# Mutating a nanobody against a TPR repeat protein

The target was a tetratricopeptide TPR_2 repeat protein from Nostocales.

Target sequence: METANLEQAQVSYNQGLAHLKSGNLDAVIECFREALLLNPNFAEVHNTIGMIQFQIEKYEGAIQLFDNALSMNPNFAEAYNNRGLARSKICHKSEFPKVIEDYTKAIALNPNLVQAYINRADTYKNLTGDNPAAILDYSQVISLDPNCLSAYINRANIYFLSGELEKSLSDLEKVLSLDTDCAEAYCGRGTVRFYLGDVEGAKKDLFKAFDLYKARGNMVYCAFTRSLIMELFRDFEVYKDLFGVESEIAKSKK

Starting nanobody, numbered sequentially along the chain: EVQLVESGGGLVQPGGSLRLSCAASGFTFSNYIFHWVRQAPGKGLEWIGRILESGAVAYAPSLKSLVTISRDNSKNTLYLQMNSLRAEDTATYYCVRQEDESQYGPISHWGQGTTVTVSS

Folding the sequences together gives this model.
């Protein structure tokens, strides 16, 4: 009887996952409710509902569901990671240590959970400003997944800001060896090349980044890249050659 | 629901000053990077500047002496102060939220825009 209920709970959960895949959200909720009736300690159901809430940006609800999953299974590495991520979207900066603590617990429970290292590194880099800790976590991501482009890009960014130009260049060249159309890497390498004294390489890379952002439809980063080119080269003719546009603002300041 | 609502636009004489506001709701304002951008009629998008979570700013070189970006995390509000306004500053001004915390991450949300018209 109890084994039959656990098996039926798993069937109902799997049916809910299939409905989620097909977009039948009413059936998803019904299947997951049935799974929880048959197995009240089914932590995976709560975690999956929490991920659904996260995707529709209902972060407080997602956190509560991850809390439920963790009350049922305190060793659920993925639920700690998911809770940390949901907390990072809405918490006050005074609570960033709680976000780090969740990722750290996820890593302690599963040292191969690449996403937890990424999430913790991103938090160190962008929210707390602990760049040495971010470098360590991105380096661990790369050790576990040598093809993770975002880890190389983010580590290159930190290396650049700390003045480690050759390490930054090395990471950006790795990205471009794996993805020849990575606009972010061309933008970064162009900037690093400029500070290394490779002015022509810098121009080529920054023009390539602009073209890739334009093809992607990312108008803000097209505008940013134009501004970066103007800042670095301070040469009206380079700007004019690339964009064919006279800067009204630059003329008015003369 | 993430919302960005710009205000403070309108008609202004050349040489005047104007402060634009961007009221944010539906997310933790203090955790995000924001940009100000503008688009004059019939022209491409122009990047004005950005402000980091820490409050550090960067500006387009051509606008650096004319604009100031600031944020008030207690009011969930982003500001753009513009001085010595010229006819070429006539544009629709947008605040945008950067989704990815990386330096070059995608833009996830745009405000509705507020129009500034500089004419005598």
């Amino acid at each position: 009887m109890e084994t039959a209920n656990l098996e039926q709970a798993q069937v109902s959960y799997n049916q809910g996952l299939a409905h989620l895949k097909s977009g039948n959200l009413d059936a998803v909720i019904e299947c997951f409710r049935e799974a929880l009736l048959l197995n009240p300690n089914f932590a995976e159901v709560h975690n999956t509902i929490g991920m659904i809430q996260f995707q529709i940006e209902k972060y407080e609800g997602a956190i509560q569901l991850f809390d439920n999953a963790l009350s049922m299974n305190p060793n659920f590495a993925e639920a700690y990671n998911n809770r940390g991520l949901a907390r990072s979207k809405i918490c006050h900066k005074s609570e960033f240590p709680k976000v780090i603590e969740d990722y750290t617990k996820a890593i302690a429970l599963n040292p191969n959970l690449v996403q937890a290292y990424i999430n913790r590194a991103d938090t160190y880099k962008n929210l707390t400003g602990d760049n040495p800790a971010a470098i360590l976590d991105y380096s661990q991501v790369i050790s576990l997944d040598p093809n993770c482009l975002s880890a190389y890009i983010n580590r290159a960014n930190i290396y650049f800001l700390s003045g480690e130009l050759e390490k930054s260049l090395s990471d950006l060249e790795k990205v471009l060896s794996l993805d020849t159309d990575c606009a972010e890497a061309y933008c970064g390498r162009g900037t690093v090349r400029f500070y290394l004294g490779d002015v022509e390489g810098a121009k080529k890379d920054l023009f390539k980044a602009f073209d890739l952002y334009k093809a992607r439809g990312n108008m803000v980063y097209c505008a940013f890249t134009r501004s970066l080119i103007m800042e670095l080269f301070r040469d009206f003719e380079v700007y004019k050659d690339l964009f064919g546009v006279e800067s009204e603002i630059a003329k008015s300041k003369k | 629901e993430v919302q960005l609502v710009e205000s403070g636009g309108g008609l202004v004489q050349p040489g005047g000053s104007l402060r634009l506001s961007c009221a944010a709701s539906g997310f933790t304002f203090s955790n995000y990077i924001f940009h100000w951008v503008r688009q004059a009629p019939g022209k491409g998008l122009e990047w004005i500047g950005r402000i980091l979570e820490s409050g550090a700013v960067a500006y387009a070189p051509s606008l650096k002496s004319l604009v100031t970006i600031s944020r008030d995390n207690s009011k969930n509000t982003l500001y753009l102060q513009m001085n010595s306004l010229r006819a070429e500053d006539t544009a629709t001004y947008y605040c945008v939220r950067q989704e990815d915390e990386s330096q070059y991450g995608p833009i996830s949300h745009w405000g509705q825009g507020t129009t500034v018209t500089v004419s005598s």

All structures and binding outcomes here were computed predictions, not measurements.

## Round 1: Glu101→Gly and Tyr104→Trp

With Glu101→Gly and Tyr104→Trp in its CDR3 loop, the nanobody was predicted to engage the target less well. Glu101 had rested against target Asn126 and made a backbone hydrogen bond to it, while Tyr104 had lain against target Glu184, Cys187, Tyr221 and Phe224. The variant had no reliable pose, and neither mutation could be blamed alone. The starting design remained the current lead.

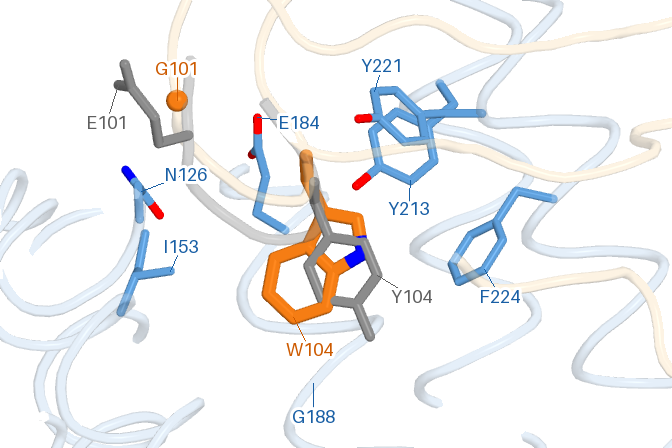
Tyr104→Trp and Glu101→Gly near target Asn126, Glu184 and Tyr221, with old side chains gray, new ones orange and target residues blue. These views use one predicted model apiece and draw its polar contacts as dashes; the text goes by what most predictions agree on, which may be fewer bonds.

## Round 2: Tyr32→Phe and Tyr104→Trp

The variant with Tyr32→Phe and Tyr104→Trp lost predicted affinity. Binder Tyr32, in CDR1, had no lasting target contact, whereas Tyr104 sat within the interface. The binder again could not be placed with confidence, which cast suspicion on the shared tryptophan without isolating it.

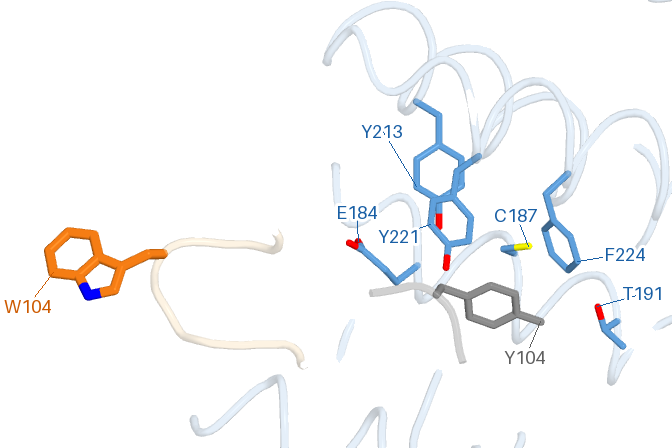
Tyr104→Trp laid onto the earlier pose, near target Glu184, Cys187, Tyr221 and Phe224.

## Round 3: Gln98→Val and Gly105→Tyr

Gln98→Val with Gly105→Tyr seemed to diminish modelled affinity. Both original CDR3 residues had hydrogen-bonded to target Tyr221, the glycine through its backbone. Valine's side chain cannot hydrogen-bond, and tyrosine needs far more room than glycine, so either could have disturbed this spot. No trustworthy pose emerged.

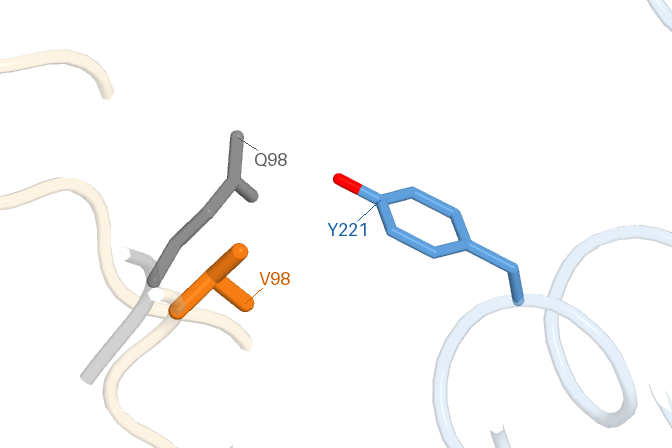
Gln98→Val beside target Tyr221.

## Round 4: Glu53→Gln and Gln103→Ile

I'd call Glu53→Gln with Gln103→Ile a predicted winner for binding, and the variant became the current lead. In CDR2, Glu53 had grazed target Asn126 and Leu127, while neutral Gln53 held no steady contact. In CDR3, Ile103 gave up glutamine's hydrogen bond to target Asn157 but still leaned on that residue.

The pose shifted too: binder Tyr32 gained a hydrogen bond to target Glu57, and target Val220 met binder Val96 instead of Leu45. Either mutation could have driven the gain.

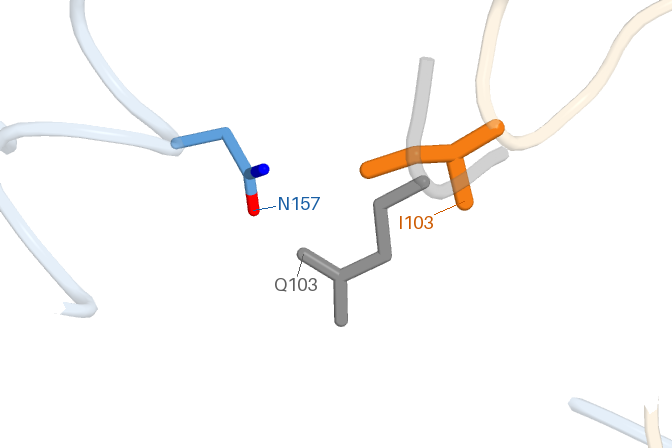
Gln103→Ile beside target Asn157.

## Round 5: Tyr104→Trp

Tyr104→Trp alone versus the current lead gave the lead a large advantage in predicted binding. Tyrosine had nestled against target Glu184, Cys187, Tyr221 and Phe224, but tryptophan left the binder without a convincing pose. The loop, as it then stood, apparently could not accommodate the larger ring.

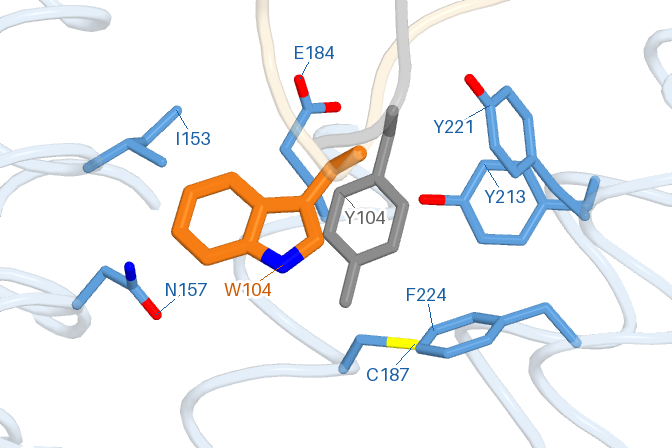
Tyr104→Trp laid onto the earlier pose, among target Asn157, Glu184, Tyr221 and Phe224.

## Round 6: Asn31→Gln and Gly105→Phe

When the binder took on Asn31→Gln and Gly105→Phe, its predicted engagement was severely impaired. Asn31, in CDR1, had hydrogen-bonded to target Tyr59 and touched Lys89, while the Gly105 backbone had bonded to target Tyr221. The variant's placement was uncertain. As in round 3, a ring replacing glycine may have crowded the loop, though the other mutation could have contributed.

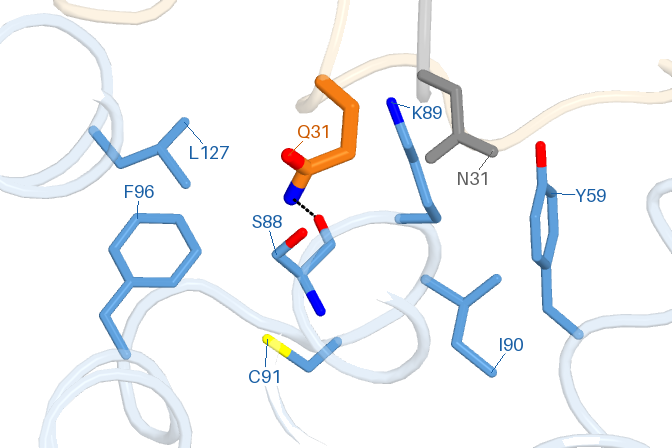
Asn31→Gln near target Tyr59, Ser88 and Lys89.

## Round 7: Ser54→Leu

The Ser54→Leu variant gained predicted affinity and became the current lead. This CDR2 serine had only brushed target Asn126, and leucine made no consistent contact, so the contacts did not explain the improvement.

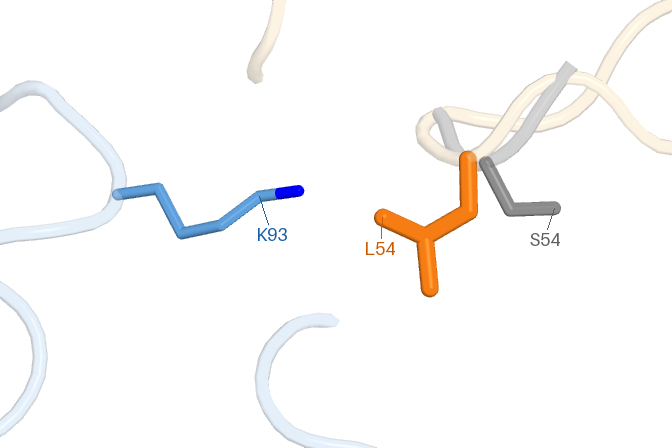
Ser54→Leu near target Lys93, with the old binder laid onto the new pose.

## Round 8: Arg97→Lys

Arg97→Lys appeared to weaken computed affinity. The CDR3 arginine had only skimmed target Glu57, and lysine found no regular partner. Further along the loop, Ile103 lost its packing against target Asn157, as did Ile107 against target Tyr221. Since the charge was unchanged, arginine's shape may have helped position the loop.

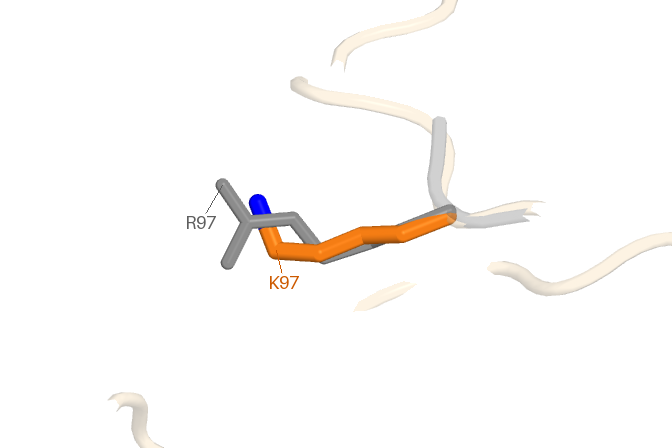
Arg97→Lys, with no target residue close enough to draw.

## Round 9: Leu54→His

I'd rate Leu54→His a loser for predicted binding. Neither leucine nor the more polar histidine kept a stable contact with the target, leaving the loss unexplained. Leu54 stayed.

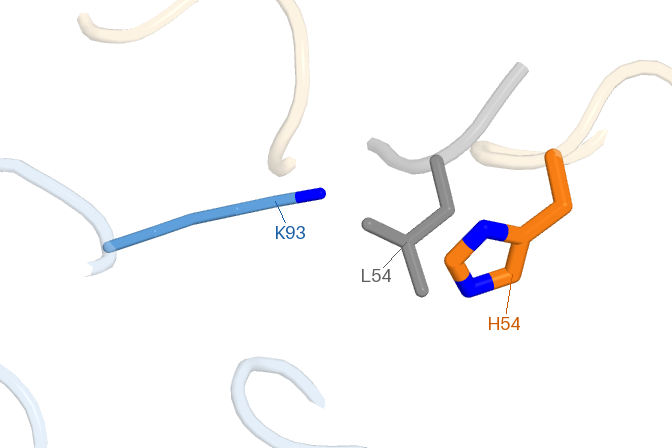
Leu54→His near target Lys93.

## Round 10: Tyr104→Trp and Pro106→Gly

Against the current lead, Tyr104→Trp with Pro106→Gly held a large advantage in predicted binding, and both mutations were carried forward. Tyr104 had touched target Glu184, Cys187 and Tyr221. Trp104 settled among target Ala156, Asn157, Phe160, Leu172, Glu184, Cys187 and Gly188, where nonpolar surfaces suited its broad ring, and made a backbone hydrogen bond to target Tyr213. Pro106 had lacked a steady partner, but the Gly106 backbone bonded to target Asn218.

As the pose shifted, binder His35 met target Tyr221, binder Leu52 met target Leu161, and binder Gln53 met target Asn126. In exchange, Gly105 lost its bond to target Tyr221, and Ile107 left target Val220 and Tyr221.

Tryptophan alone had fared badly in round 5, so trading rigid proline for flexible glycine plausibly let the loop seat it. However, Gly106 was never tested alone, and Leu54 had also arrived in between.

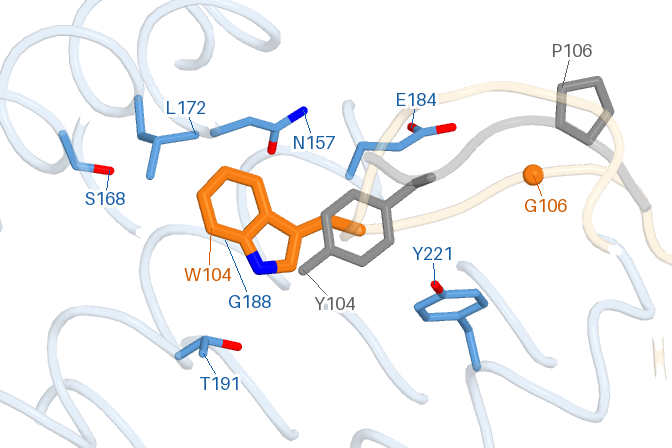
Tyr104→Trp and Pro106→Gly with target Asn157, Leu172, Glu184, Gly188 and Tyr221.

## Round 11: Ser102→Tyr and Gly105→Leu

With Ser102→Tyr and Gly105→Leu, the binder's expected engagement fell sharply. Ser102 had lightly touched target Ile153, Asn157 and Tyr221, and Gly105 had grazed target Glu184, Tyr213 and Tyr221. No dependable pose was found, suggesting that faint contact need not mean spare room for a larger side chain.

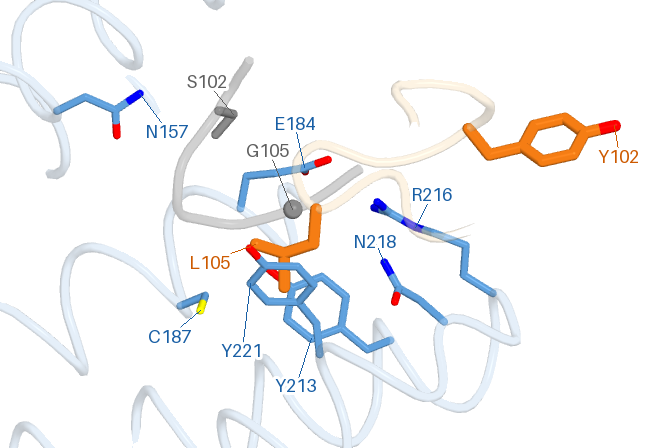
Ser102→Tyr and Gly105→Leu laid onto the earlier pose, near target Asn157, Glu184, Tyr213 and Tyr221.

## Round 12: Leu54→Ile and Ile103→Val

The variant carrying Leu54→Ile and Ile103→Val lost modelled affinity. Binder Leu54 by now rested on target Asn126, which isoleucine scarcely reached. Val103 kept the packing against target Asn157 and a backbone bond to Tyr221, but lost isoleucine's contacts with target Phe160 and Leu161. Both mutations thinned the packing, a likely reason for the decline.

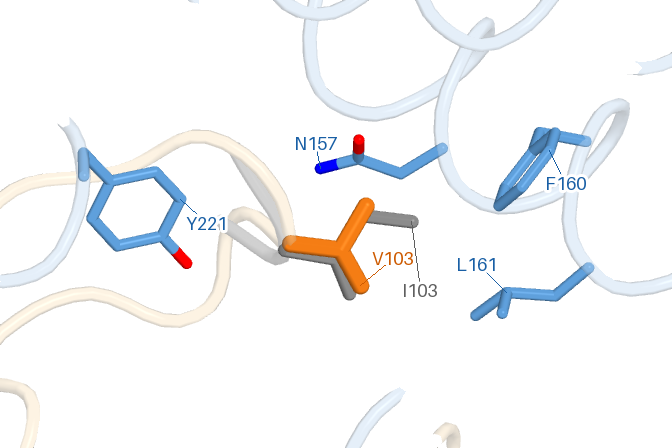
Ile103→Val with target Asn157, Phe160, Leu161 and Tyr221.

## Round 13: Thr28→Ser and Ser102→Arg

Thr28→Ser with Ser102→Arg seemed to diminish predicted affinity greatly. In CDR1, Ser28 preserved threonine's hydrogen bond to the backbone of target Lys89. Where Ser102 had made only glancing contacts, Arg102 pressed against target Ile153 and formed a salt bridge with Glu184. These added contacts did not explain the loss, though confining a long, charged side chain may have cost more than it returned.

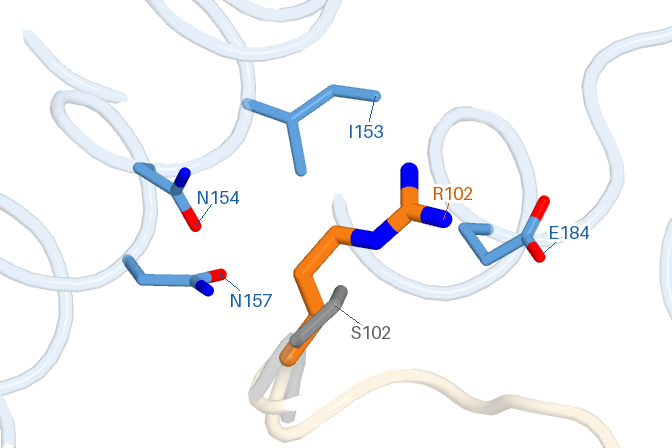
Ser102→Arg among target Ile153, Asn154, Asn157 and Glu184.

## Round 14: Ser102→Leu and Gly106→Ser

I'd call Ser102→Leu with Gly106→Ser a heavy loser for computed binding. Leu102 replaced serine's light touch with packing against target Ile153 and Asn154, while Ser106 lost glycine's backbone bond to target Asn218. Binder Gly105 bonded to Asn218 instead, and Ile107 returned to target Val220. The loop had apparently rearranged unfavorably, through either mutation or both.

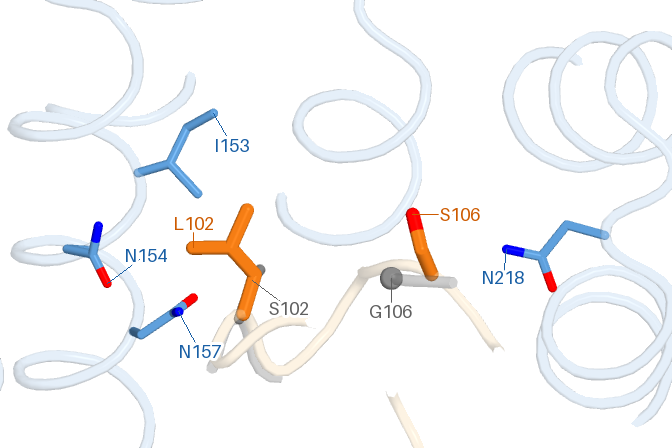
Ser102→Leu and Gly106→Ser with target Ile153, Asn154, Asn157 and Asn218.

## Round 15: Glu101→Gly

Glu101→Gly versus the current lead went to the variant on predicted binding, making it the new lead. Binder Glu101 had touched and hydrogen-bonded to target Asn126, but also sat near the negative charge of target Asp122. Glycine gave up the Asn126 contacts and kept the backbone bond to target Lys125. Relief of charge repulsion probably outweighed what was lost. In round 1, the same mutation had been paired with Trp104 in a loop still containing Pro106, which may have hidden any benefit.

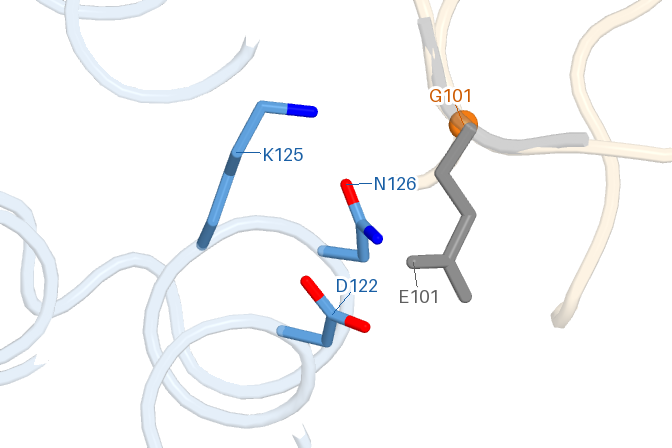
Glu101→Gly near target Asp122, Lys125 and Asn126.

## Round 16: Asn31→Leu and Val96→Leu

With Asn31→Leu and Val96→Leu, predicted engagement was roughly preserved. Binder position 31 exchanged a hydrogen bond to the backbone of target Ser88 for packing against target Lys89, Phe96 and Leu127. Leu96, like valine, lay on target Val220. The trades may have balanced, and the current lead stayed.

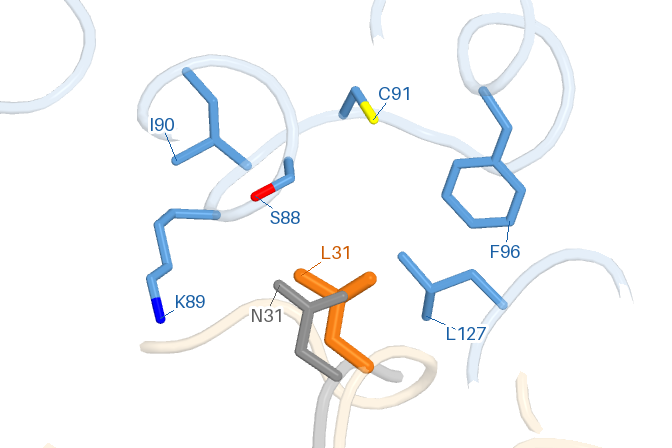
Asn31→Leu near target Ser88, Lys89, Phe96 and Leu127.

## Round 17: Thr28→Val

The Thr28→Val variant kept about the same modelled affinity and was not adopted. Valine resembles threonine in shape but lacks its hydroxyl. The hydrogen bond to the backbone of target Lys89 gave way to contact with target Ile90, apparently an even exchange.

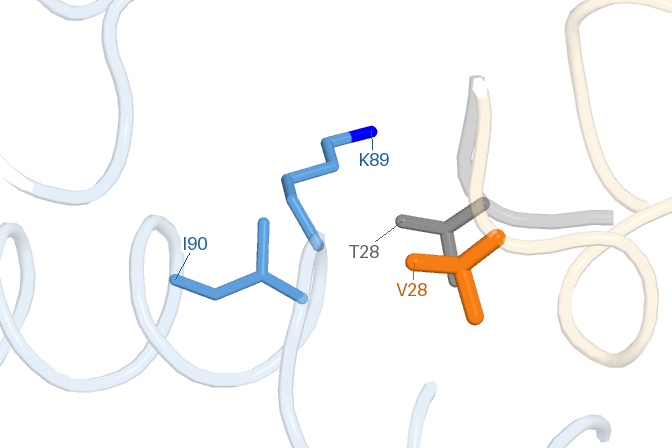
Thr28→Val beside target Lys89 and Ile90.

## The final design

The best design came from round 15 and was predicted to bind far better than the start. It carried Glu53→Gln, Ser54→Leu, Glu101→Gly, Gln103→Ile, Tyr104→Trp and Pro106→Gly.

Final sequence: EVQLVESGGGLVQPGGSLRLSCAASGFTFSNYIFHWVRQAPGKGLEWIGRILQLGAVAYAPSLKSLVTISRDNSKNTLYLQMNSLRAEDTATYYCVRQEDGSIWGGISHWGQGTTVTVSS

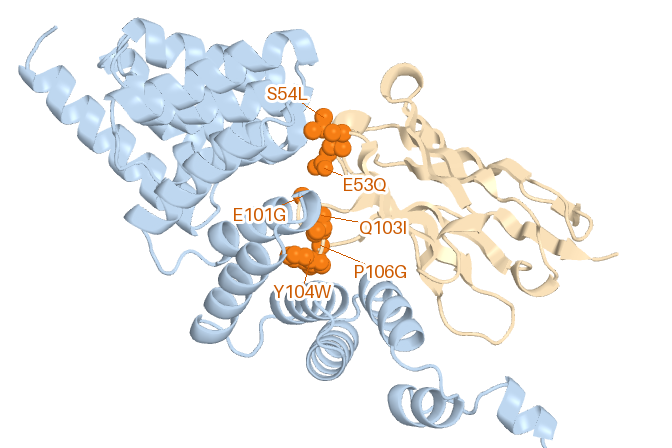
The final complex, with the target pale blue, the binder pale orange and side chains that differ from the start as orange spheres.

## What this target wants

The predictions favored a nonpolar CDR3 anchor: Trp104 in the pocket around target Phe160, Leu172 and Cys187, with Ile103 long enough to reach target Phe160 and Leu161. They also favored small neighbors, namely Gly101, Ser102, Gly105 and Gly106, with loop backbone bonds reaching target Lys125, Asn157, Tyr213, Asn218 and Tyr221.

Around that anchor, binder His35, Val96, Gln98 and Trp110 covered target Val220 and Tyr221, and framework Leu45, Trp47 and Pro61 lay along the same helix. CDR2 met target Asn126 and Leu161, with leucine preferred at binder position 54. Binder positions 28 and 31 appeared to accept either hydrogen bonding or nonpolar packing.

The predictions argued against a negative charge near target Asp122, lysine in place of binder Arg97, and Trp104 while Pro106 remained. Every variant with added bulk at binder position 102 or 105 also lost predicted affinity, although each carried a second mutation, so keeping those side chains small looked the safer choice.